The target was a protein N-acetyltransferase of the RimJ/RimL family from Eubacteriales, or possibly one domain of it.

Target sequence: MLRLRPFKPCDAQCVAQWCKDKDVYNKWGGMLIGEFPLSADDINKVYFEKNGHCEEPDNFYPMVAFDESGVVGHFIMRYIHGDNRVLRFGWVIVDNTKRGKRIGQNMLSLGLKYAFEILGVAEVTIGVFENNIPARKCYTSIGFHESPNIPAHMSEVDGEQWNTLELIITKEEFEKE

Starting binder sequence: MKKLKKLLGLPPLDDDEDAELLEEPKKVPKGPRVKAYIVKYRDKDGKEKELFIIEPRPPDEEE

Predicted structure:
Amino acid sequence: MLRLRPFKPCDAQCVAQWCKDKDVYNKWGGMLIGEFPLSADDINKVYFEKNGHCEEPDNFYPMVAFDESGVVGHFIMRYIHGDNRVLRFGWVIVDNTKRGKRIGQNMLSLGLKYAFEILGVAEVTIGVFENNIPARKCYTSIGFHESPNIPAHMSEVDGEQWNTLELIITKEEFEKE
Amino acid sequence: MKKLKKLLGLPPLDDDEDAELLEEPKKVPKGPRVKAYIVKYRDKDGKEKELFIIEPRPPDEEE
Repeated sequence: MLRLRPFKPCDAQCVAQWCKDKDVYNKWGGMLIGEFPLSADDINKVYFEKNGHCEEPDNFYPMVAFDESGVVGHFIMRYIHGDNRVLRFGWVIVDNTKRGKRIGQNMLSLGLKYAFEILGVAEVTIGVFENNIPARKCYTSIGFHESPNIPAHMSEVDGEQWNTLELIITKEEFEKE
Repeated sequence: MKKLKKLLGLPPLDDDEDAELLEEPKKVPKGPRVKAYIVKYRDKDGKEKELFIIEPRPPDEEE
């Protein structure tokens, strides 16, 4: 059974291992954490010493997904603009040795259930690079669609210009599924 | 005495392979498709710790 728990410093080795591929590192946004290849210490410094780069204190909630095999996925949650109505998912990564097992879909679907049914938020958002086709398919399969309120934006990744799409799902849309 | 890994079916947390529960897991609010609970345990250094768990609620679960 897949479960979620808060991220602990001992979990950073899993994320560093999953990011050993340069393409995965780039699409995860690993350059915001440290130089390729990332270490567990690079991740833990950003998450626990730099508050995950969040401006607001106590608004960075890193999570892991785990089952009987161990830790299999990671994502974070934070409220946008200090508004407890809108929760943002980010830093989504899964164990790439378990492809075809729908770990990302199952992890984020459980995250959405928690956000809407226990936290009681109105909306959940997530950003994704336009060229990250597998992640886009994962997010749309669980109900995310392009946000009418948050425009796409460009950033430089590995000397290239990459477009970030902003996706959203509302509580009403989640409850119809 | 219940063990943390027997409750969750997991490897030990923070190198605490023999960690034992301090009490029965405390249930928190649940939704139609999700539930959560708090696990209290003592680590290998004797420190009391809490672990927050989120898990699916089966569609046919009655409570």

All structures and binding effects described here were predicted by computation, not measured.

The first trial put aspartate in place of the binder's Gly31, a loop residue that only grazed the target's Glu117 and Ile118. Predicted affinity was far lower, and the starting design remained the running best. The complex could not be modelled reliably. Aspartate may have repelled Glu117, or the loop may have needed glycine's flexibility.

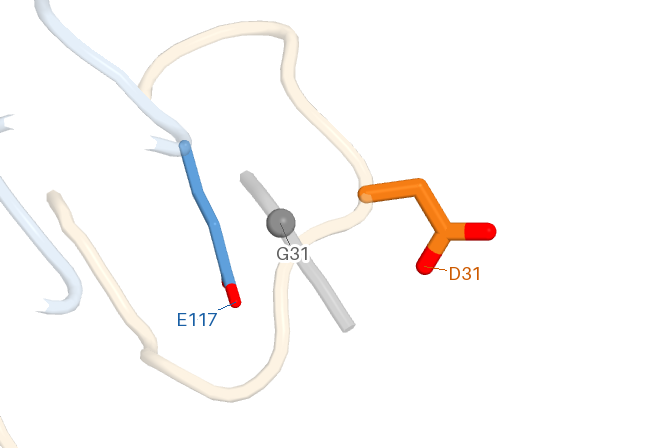
Aspartate in place of Gly31 near the target's Glu117, with the old side chain gray, the new one orange and target residues blue. Only one of the repeated predictions is pictured each time, with dashes for its possible hydrogen bonds; the text goes by what most predictions agree on, which may be fewer bonds.

Trial 2 combined leucine in place of Val34 with tryptophan in place of Phe52. These binder strand residues shared the target's Tyr114; valine also touched Lys113, Glu117 and Ile118, and phenylalanine touched Pro6. The pair was predicted to weaken binding greatly. No dependable structure emerged, though either larger side chain could have crowded the site.

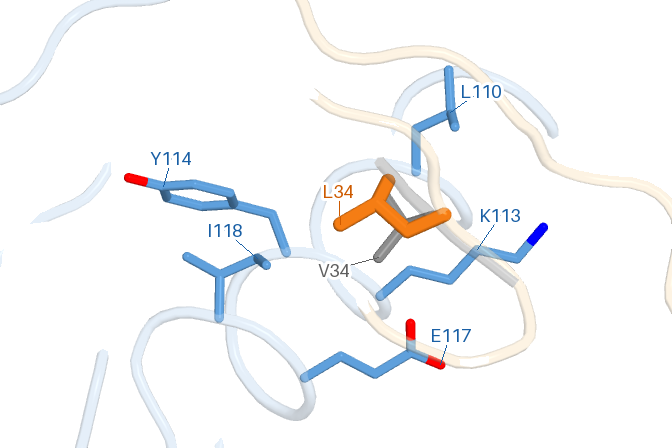
Leucine in place of Val34, with the target's Leu110, Lys113, Tyr114, Glu117 and Ile118.

Trial 3 tested leucine in place of the binder's Ile54, which hydrogen-bonded backbone to backbone with the target's Leu4 and rested against Leu4, Leu110 and Tyr114. The predicted effect was negative. Leucine kept the backbone bond but lost Leu110, while the binder's Val34 traded Tyr114 for Leu110. Isoleucine branches closer to the backbone, which probably suited both the strand and this hydrophobic patch.

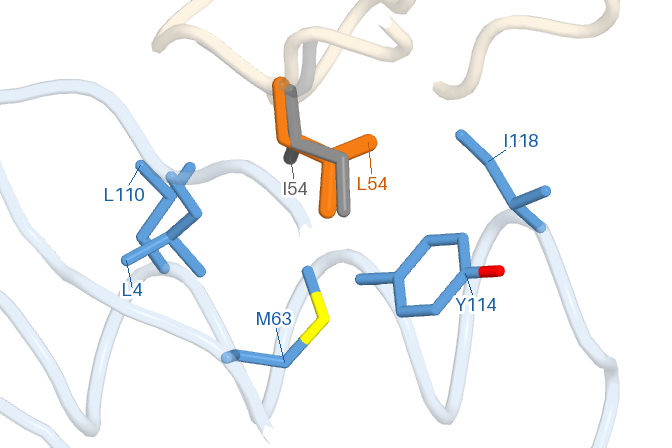
Leucine in place of Ile54, with the target's Leu4, Met63, Leu110, Tyr114 and Ile118.

Trial 4 introduced tyrosine in place of Leu10 and phenylalanine in place of Leu13, both in a binder loop. Leu10 lay against the target's Phe66, and Leu13 brushed Arg5 and Lys8. This design outperformed the start in silico and became the running best. Tyr10 touched the target's Phe66, Asp67 and Glu68 and hydrogen-bonded to Arg3 and the Met1 backbone, while Phe13 settled against Arg5 and Lys8. The binder's Pro12 and Asp15 also gained contacts. The broad rings plausibly seated the loop better, although their contributions could not be separated.

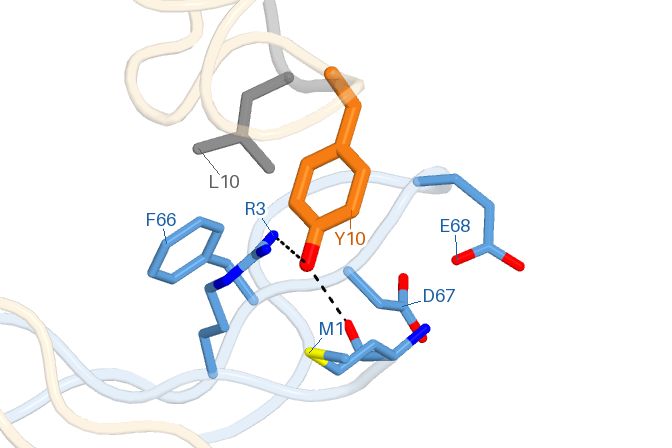
Tyrosine in place of Leu10, with the target's Met1, Arg3, Phe66, Asp67 and Glu68.

In trial 5, the binder carried alanine in place of Tyr10, with its contacts around the target's Arg3 and Phe66, and tyrosine in place of Phe52, which touched Pro6 and Tyr114. Predicted affinity was lower. Ala10 reached only the target's Glu68, whereas Tyr52 kept its contacts and added a hydrogen bond to Tyr114. Losing the ring and hydroxyl at position 10 seemed the likelier cause.

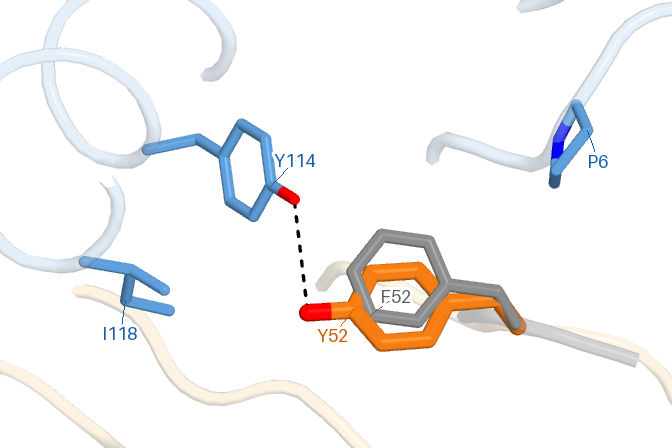
Tyrosine in place of Phe52, with the target's Pro6, Tyr114 and Ile118.

Trial 6 used phenylalanine in place of Ile53, a binder strand residue then touching only the target's Arg3. The swap was predicted to boost binding and joined the running best. The ring lay against the target's Arg5 and Phe66, and the binder's Asp14, Leu51 and Phe52 gained contacts with Val71, Pro6 and Met63, respectively. An aromatic face suits both arginine and another ring, which may explain the gain.

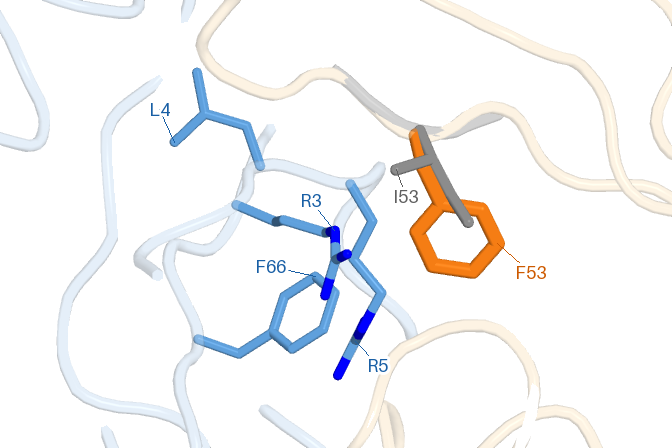
Phenylalanine in place of Ile53, with the target's Arg3, Leu4, Arg5 and Phe66.

Trial 7 paired tyrosine in place of Leu8 with phenylalanine in place of Arg33. The binder's helical Leu8 touched the target's Arg3 and Phe66, while its loop residue Arg33 formed a salt bridge with Glu117 and leaned on Lys113 and Phe174. The predicted effect was strongly negative. The binder's placement was too uncertain to read contacts, but phenylalanine could not have kept the salt bridge, and tyrosine may have fitted poorly.

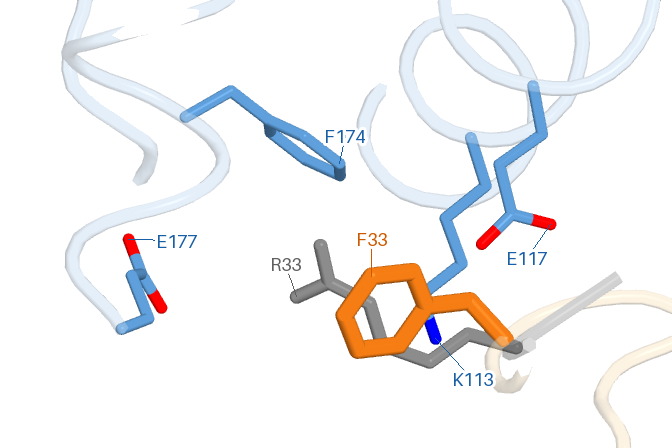
Phenylalanine in place of Arg33, with the target's Lys113, Glu117, Phe174 and Glu177.

Trial 8 placed lysine in place of the binder's Pro32, a loop residue resting on the target's Glu117. It was predicted to diminish binding sharply. Lys32 hydrogen-bonded to Glu117 through its backbone but formed no salt bridge. Farther away, the binder's Tyr10 lost its hydrogen bonds and Leu8 lost its side-chain contact with the target's Arg3. Removing a rigid proline may have shifted the binder, but the local contacts did not explain the drop.

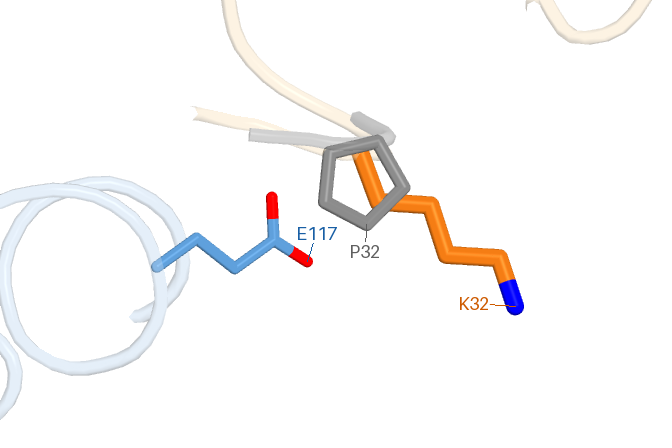
Lysine in place of Pro32, with the target's Glu117.

Trial 9 brought glutamine in place of the salt-bridging Arg33 and leucine in place of Ala36, a binder strand residue just within reach of the target's Ile118. The design underperformed the running best in silico. Gln33 still hydrogen-bonded to the target's Glu117 but lost the charge pairing and Phe174, while Leu36 reached Tyr114. The new hydrophobic contact perhaps could not make up for the arginine, though neither swap was tested alone.

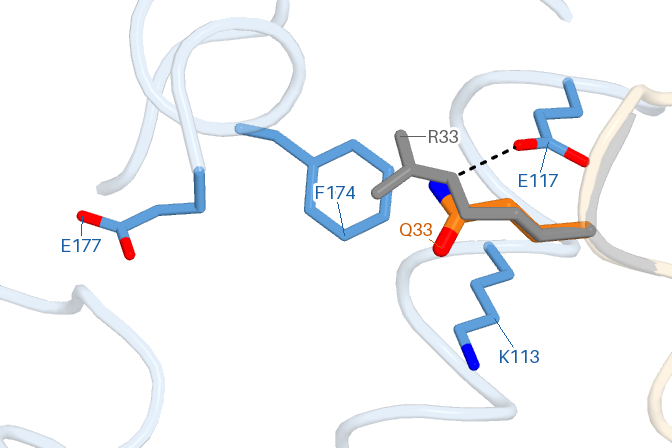
Glutamine in place of Arg33, with the target's Lys113, Glu117, Phe174 and Glu177.

Trial 10 tried phenylalanine in place of the binder's Leu8, which touched the target's Arg3 and Phe66. Predicted affinity was lower. Phe8 retained the backbone hydrogen bond and side-chain contact with Arg3 but lost Phe66. A flat ring apparently fitted this spot less well than leucine.

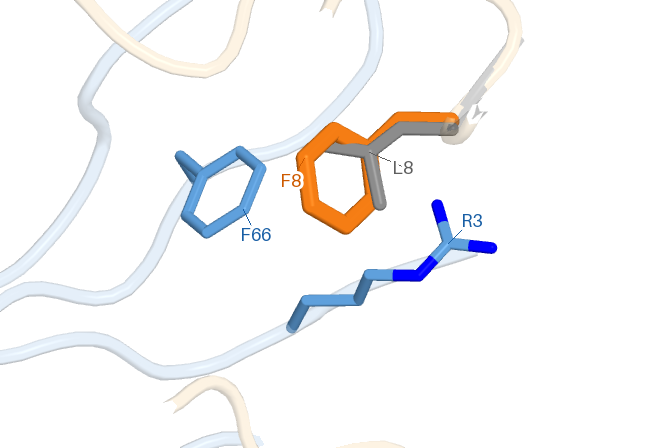
Phenylalanine in place of Leu8, with the target's Arg3 and Phe66.

Trial 11 set valine in place of Phe53 and aspartate in place of Glu55. The binder's Phe53 touched the target's Arg5 and Phe66, and Glu55 touched Met1 and formed a salt bridge with Arg3. Together they were predicted to weaken binding substantially. Val53 reached only Arg3, and Asp55 kept the salt bridge but lost Met1. Both shorter side chains covered less of the target, so either may have contributed.

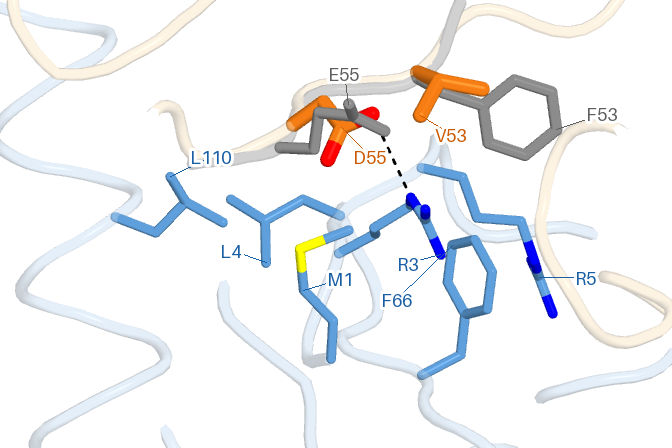
Valine in place of Phe53 and aspartate in place of Glu55, with the target's Met1, Arg3, Leu4, Arg5, Phe66 and Leu110.

Trial 12 returned to the binder residue beside the target's Arg3 and Phe66, with aspartate in place of Leu8. The predicted effect was large and negative. Asp8 kept only the backbone bond to Arg3 and sat near the target's Glu68, and the binder's Tyr10 lost its hydrogen bonds. Charge repulsion probably compounded the loss of hydrophobic contact.

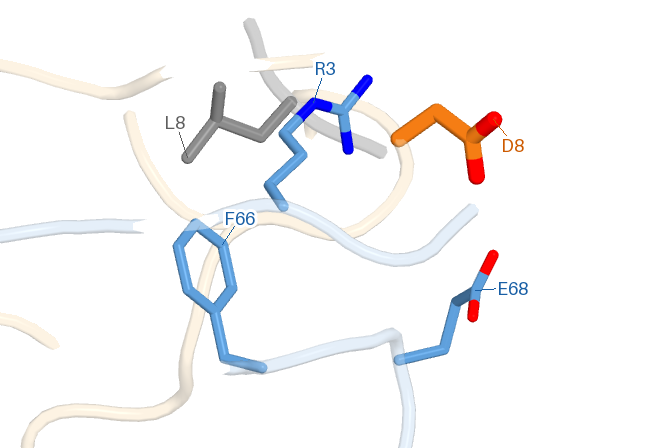
Aspartate in place of Leu8, with the target's Arg3, Phe66 and Glu68.

Trial 13 combined valine in place of Pro12 with isoleucine in place of Phe53. Both binder residues touched the target's Phe66 and Arg5, the proline reaching Arg5 through a backbone hydrogen bond. The pair was predicted to diminish binding. Val12 lost that bond, and Ile53 touched only Arg3. Undoing the swap from trial 6 likely accounted for at least part of the decline.

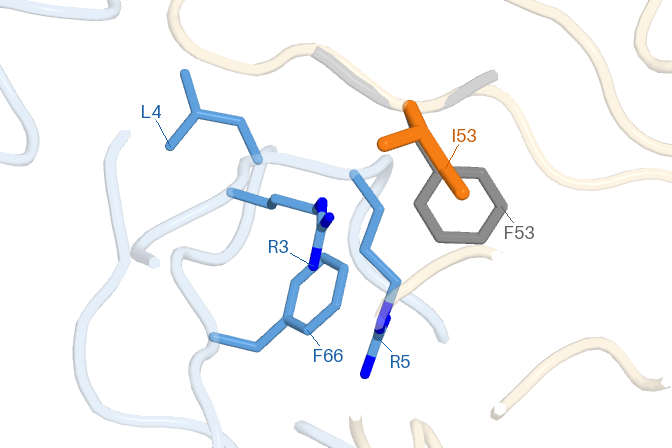
Isoleucine in place of Phe53, with the target's Arg3, Leu4, Arg5 and Phe66.

Trial 14 had glutamate in place of Asp14 and aspartate in place of Glu55. The binder's Asp14 hydrogen-bonded to the backbone of the target's Val71, while Glu55 engaged Met1 and Arg3. Predicted affinity was much lower. No trustworthy complex was obtained, but with both charges preserved, side-chain length may have mattered at either position.

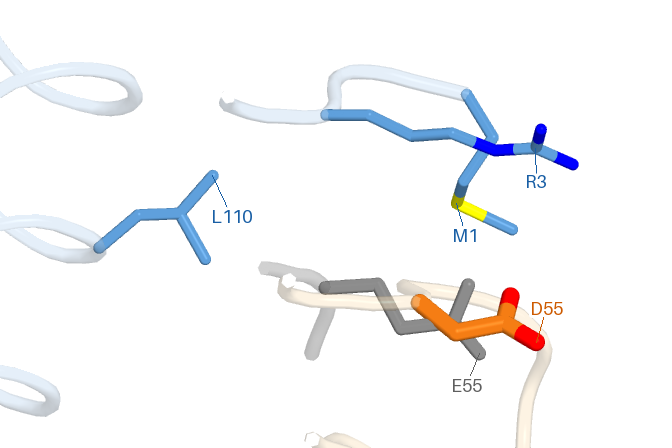
Aspartate in place of Glu55, with the target's Met1, Arg3 and Leu110.

Trial 15 used leucine in place of both Phe13, which touched the target's Arg5 and Lys8, and Ile54, which touched Leu4, Leu110 and Tyr114. It underperformed the running best in silico by a wide margin. Leu13 kept its partners and added the target's Cys10, but Leu54 again lost Leu110, and the binder's Asp14 and Asp15 lost contacts. Trial 3 suggested that Leu54 bore some of the responsibility.

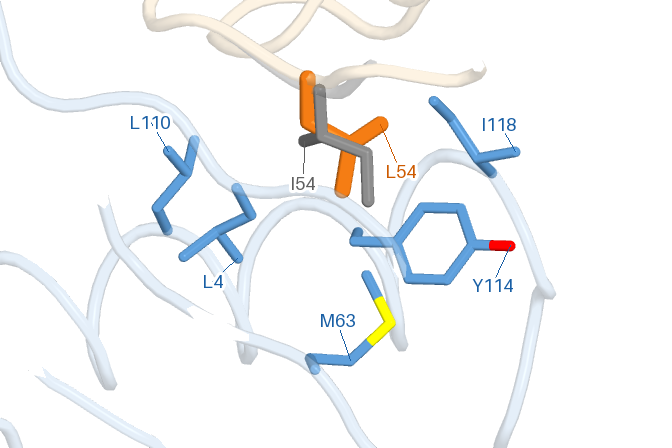
Leucine in place of Ile54, with the target's Leu4, Met63, Leu110, Tyr114 and Ile118.

Trial 16 joined methionine in place of Gly31 with leucine in place of Pro56. The binder's glycine skimmed the target's Glu117 and Ile118, and its proline sat against Met1 and Leu110. The swaps were predicted to weaken binding greatly. As in trial 1, the model was unreliable, hinting that position 31 tolerated side chains poorly, although losing the proline could also have mattered.

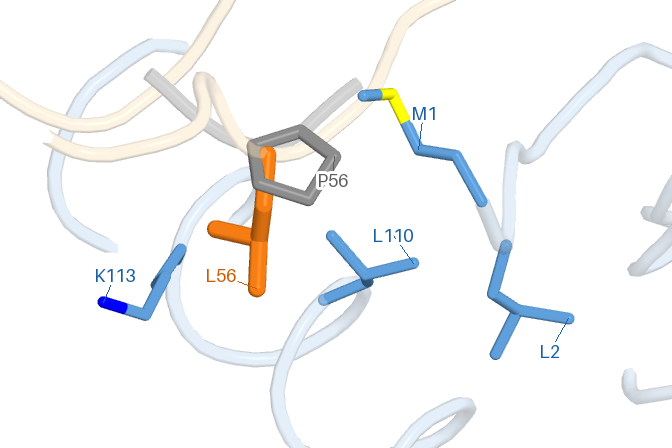
Leucine in place of Pro56, with the target's Met1, Leu2, Leu110 and Lys113.

Trial 17 put proline in place of Asp14 and lysine in place of Pro32, binder loop residues touching the target's Val71 and Glu117, respectively. The pair was predicted to strengthen binding and became the running best. Pro14 gave up the hydrogen bond to Val71 but nestled against Val71 and the target's Cys10, while Lys32 again bonded to Glu117 through its backbone. Because Lys32 alone had fared badly in trial 8, Pro14 appeared to make the difference, perhaps by stiffening its loop and adding nonpolar contact. Whether lysine helped in its presence remained unknown.

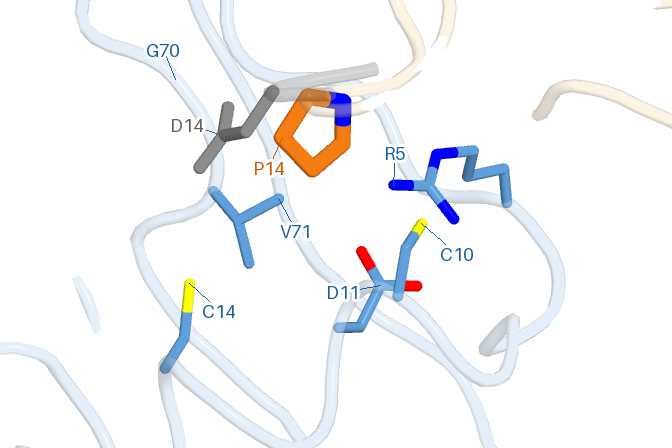
Proline in place of Asp14, with the target's Arg5, Cys10, Asp11, Cys14, Gly70 and Val71.

That design was the best overall, carrying Tyr10, Phe13, Pro14, Lys32 and Phe53. Its interface was modelled with confidence, and its predicted affinity was far higher than the starting design's.

Final binder sequence: MKKLKKLLGYPPFPDDEDAELLEEPKKVPKGKRVKAYIVKYRDKDGKEKELFFIEPRPPDEEE

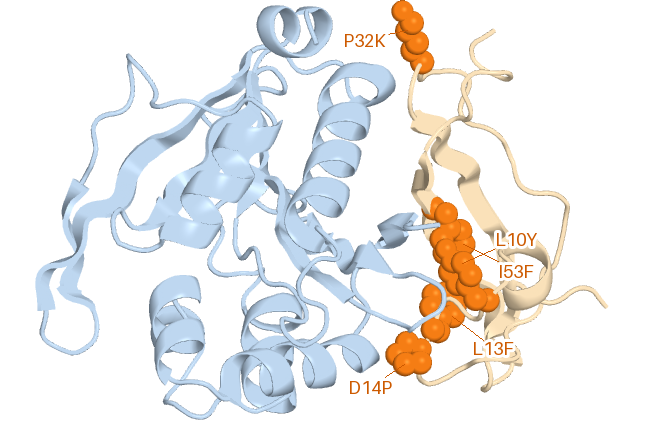
The whole final complex, with the target pale blue, the binder pale orange and side chains that differ from the start as orange spheres.

For this target, the predictions favored a binder strand paired with the target's Leu4. That strand carried isoleucine at 54 to reach Leu110 and phenylalanine at 53 against Arg5 and Phe66. It also retained Phe52 by the target's Pro6 and Tyr114, Glu55 by Arg3, and Pro56 by Met1, though these were varied only in pairs.

Around the target's Arg3, Arg5 and Phe66, the predictions favored leucine at binder position 8, a hydrogen-bonding aromatic at 10 and another aromatic at 13, with prolines at 12 and 14. Near the target's Glu117, the best design kept glycine at 31, a positively charged arginine at 33 and a compact valine at 34.

The computed results argued against a ring or an acid at binder position 8, a side chain at 31, smaller aliphatic residues at 53, leucine at 54 and lysine at 32 without Pro14. Less certainly, they also discouraged removing the charge at 33 or shortening the acid at 55.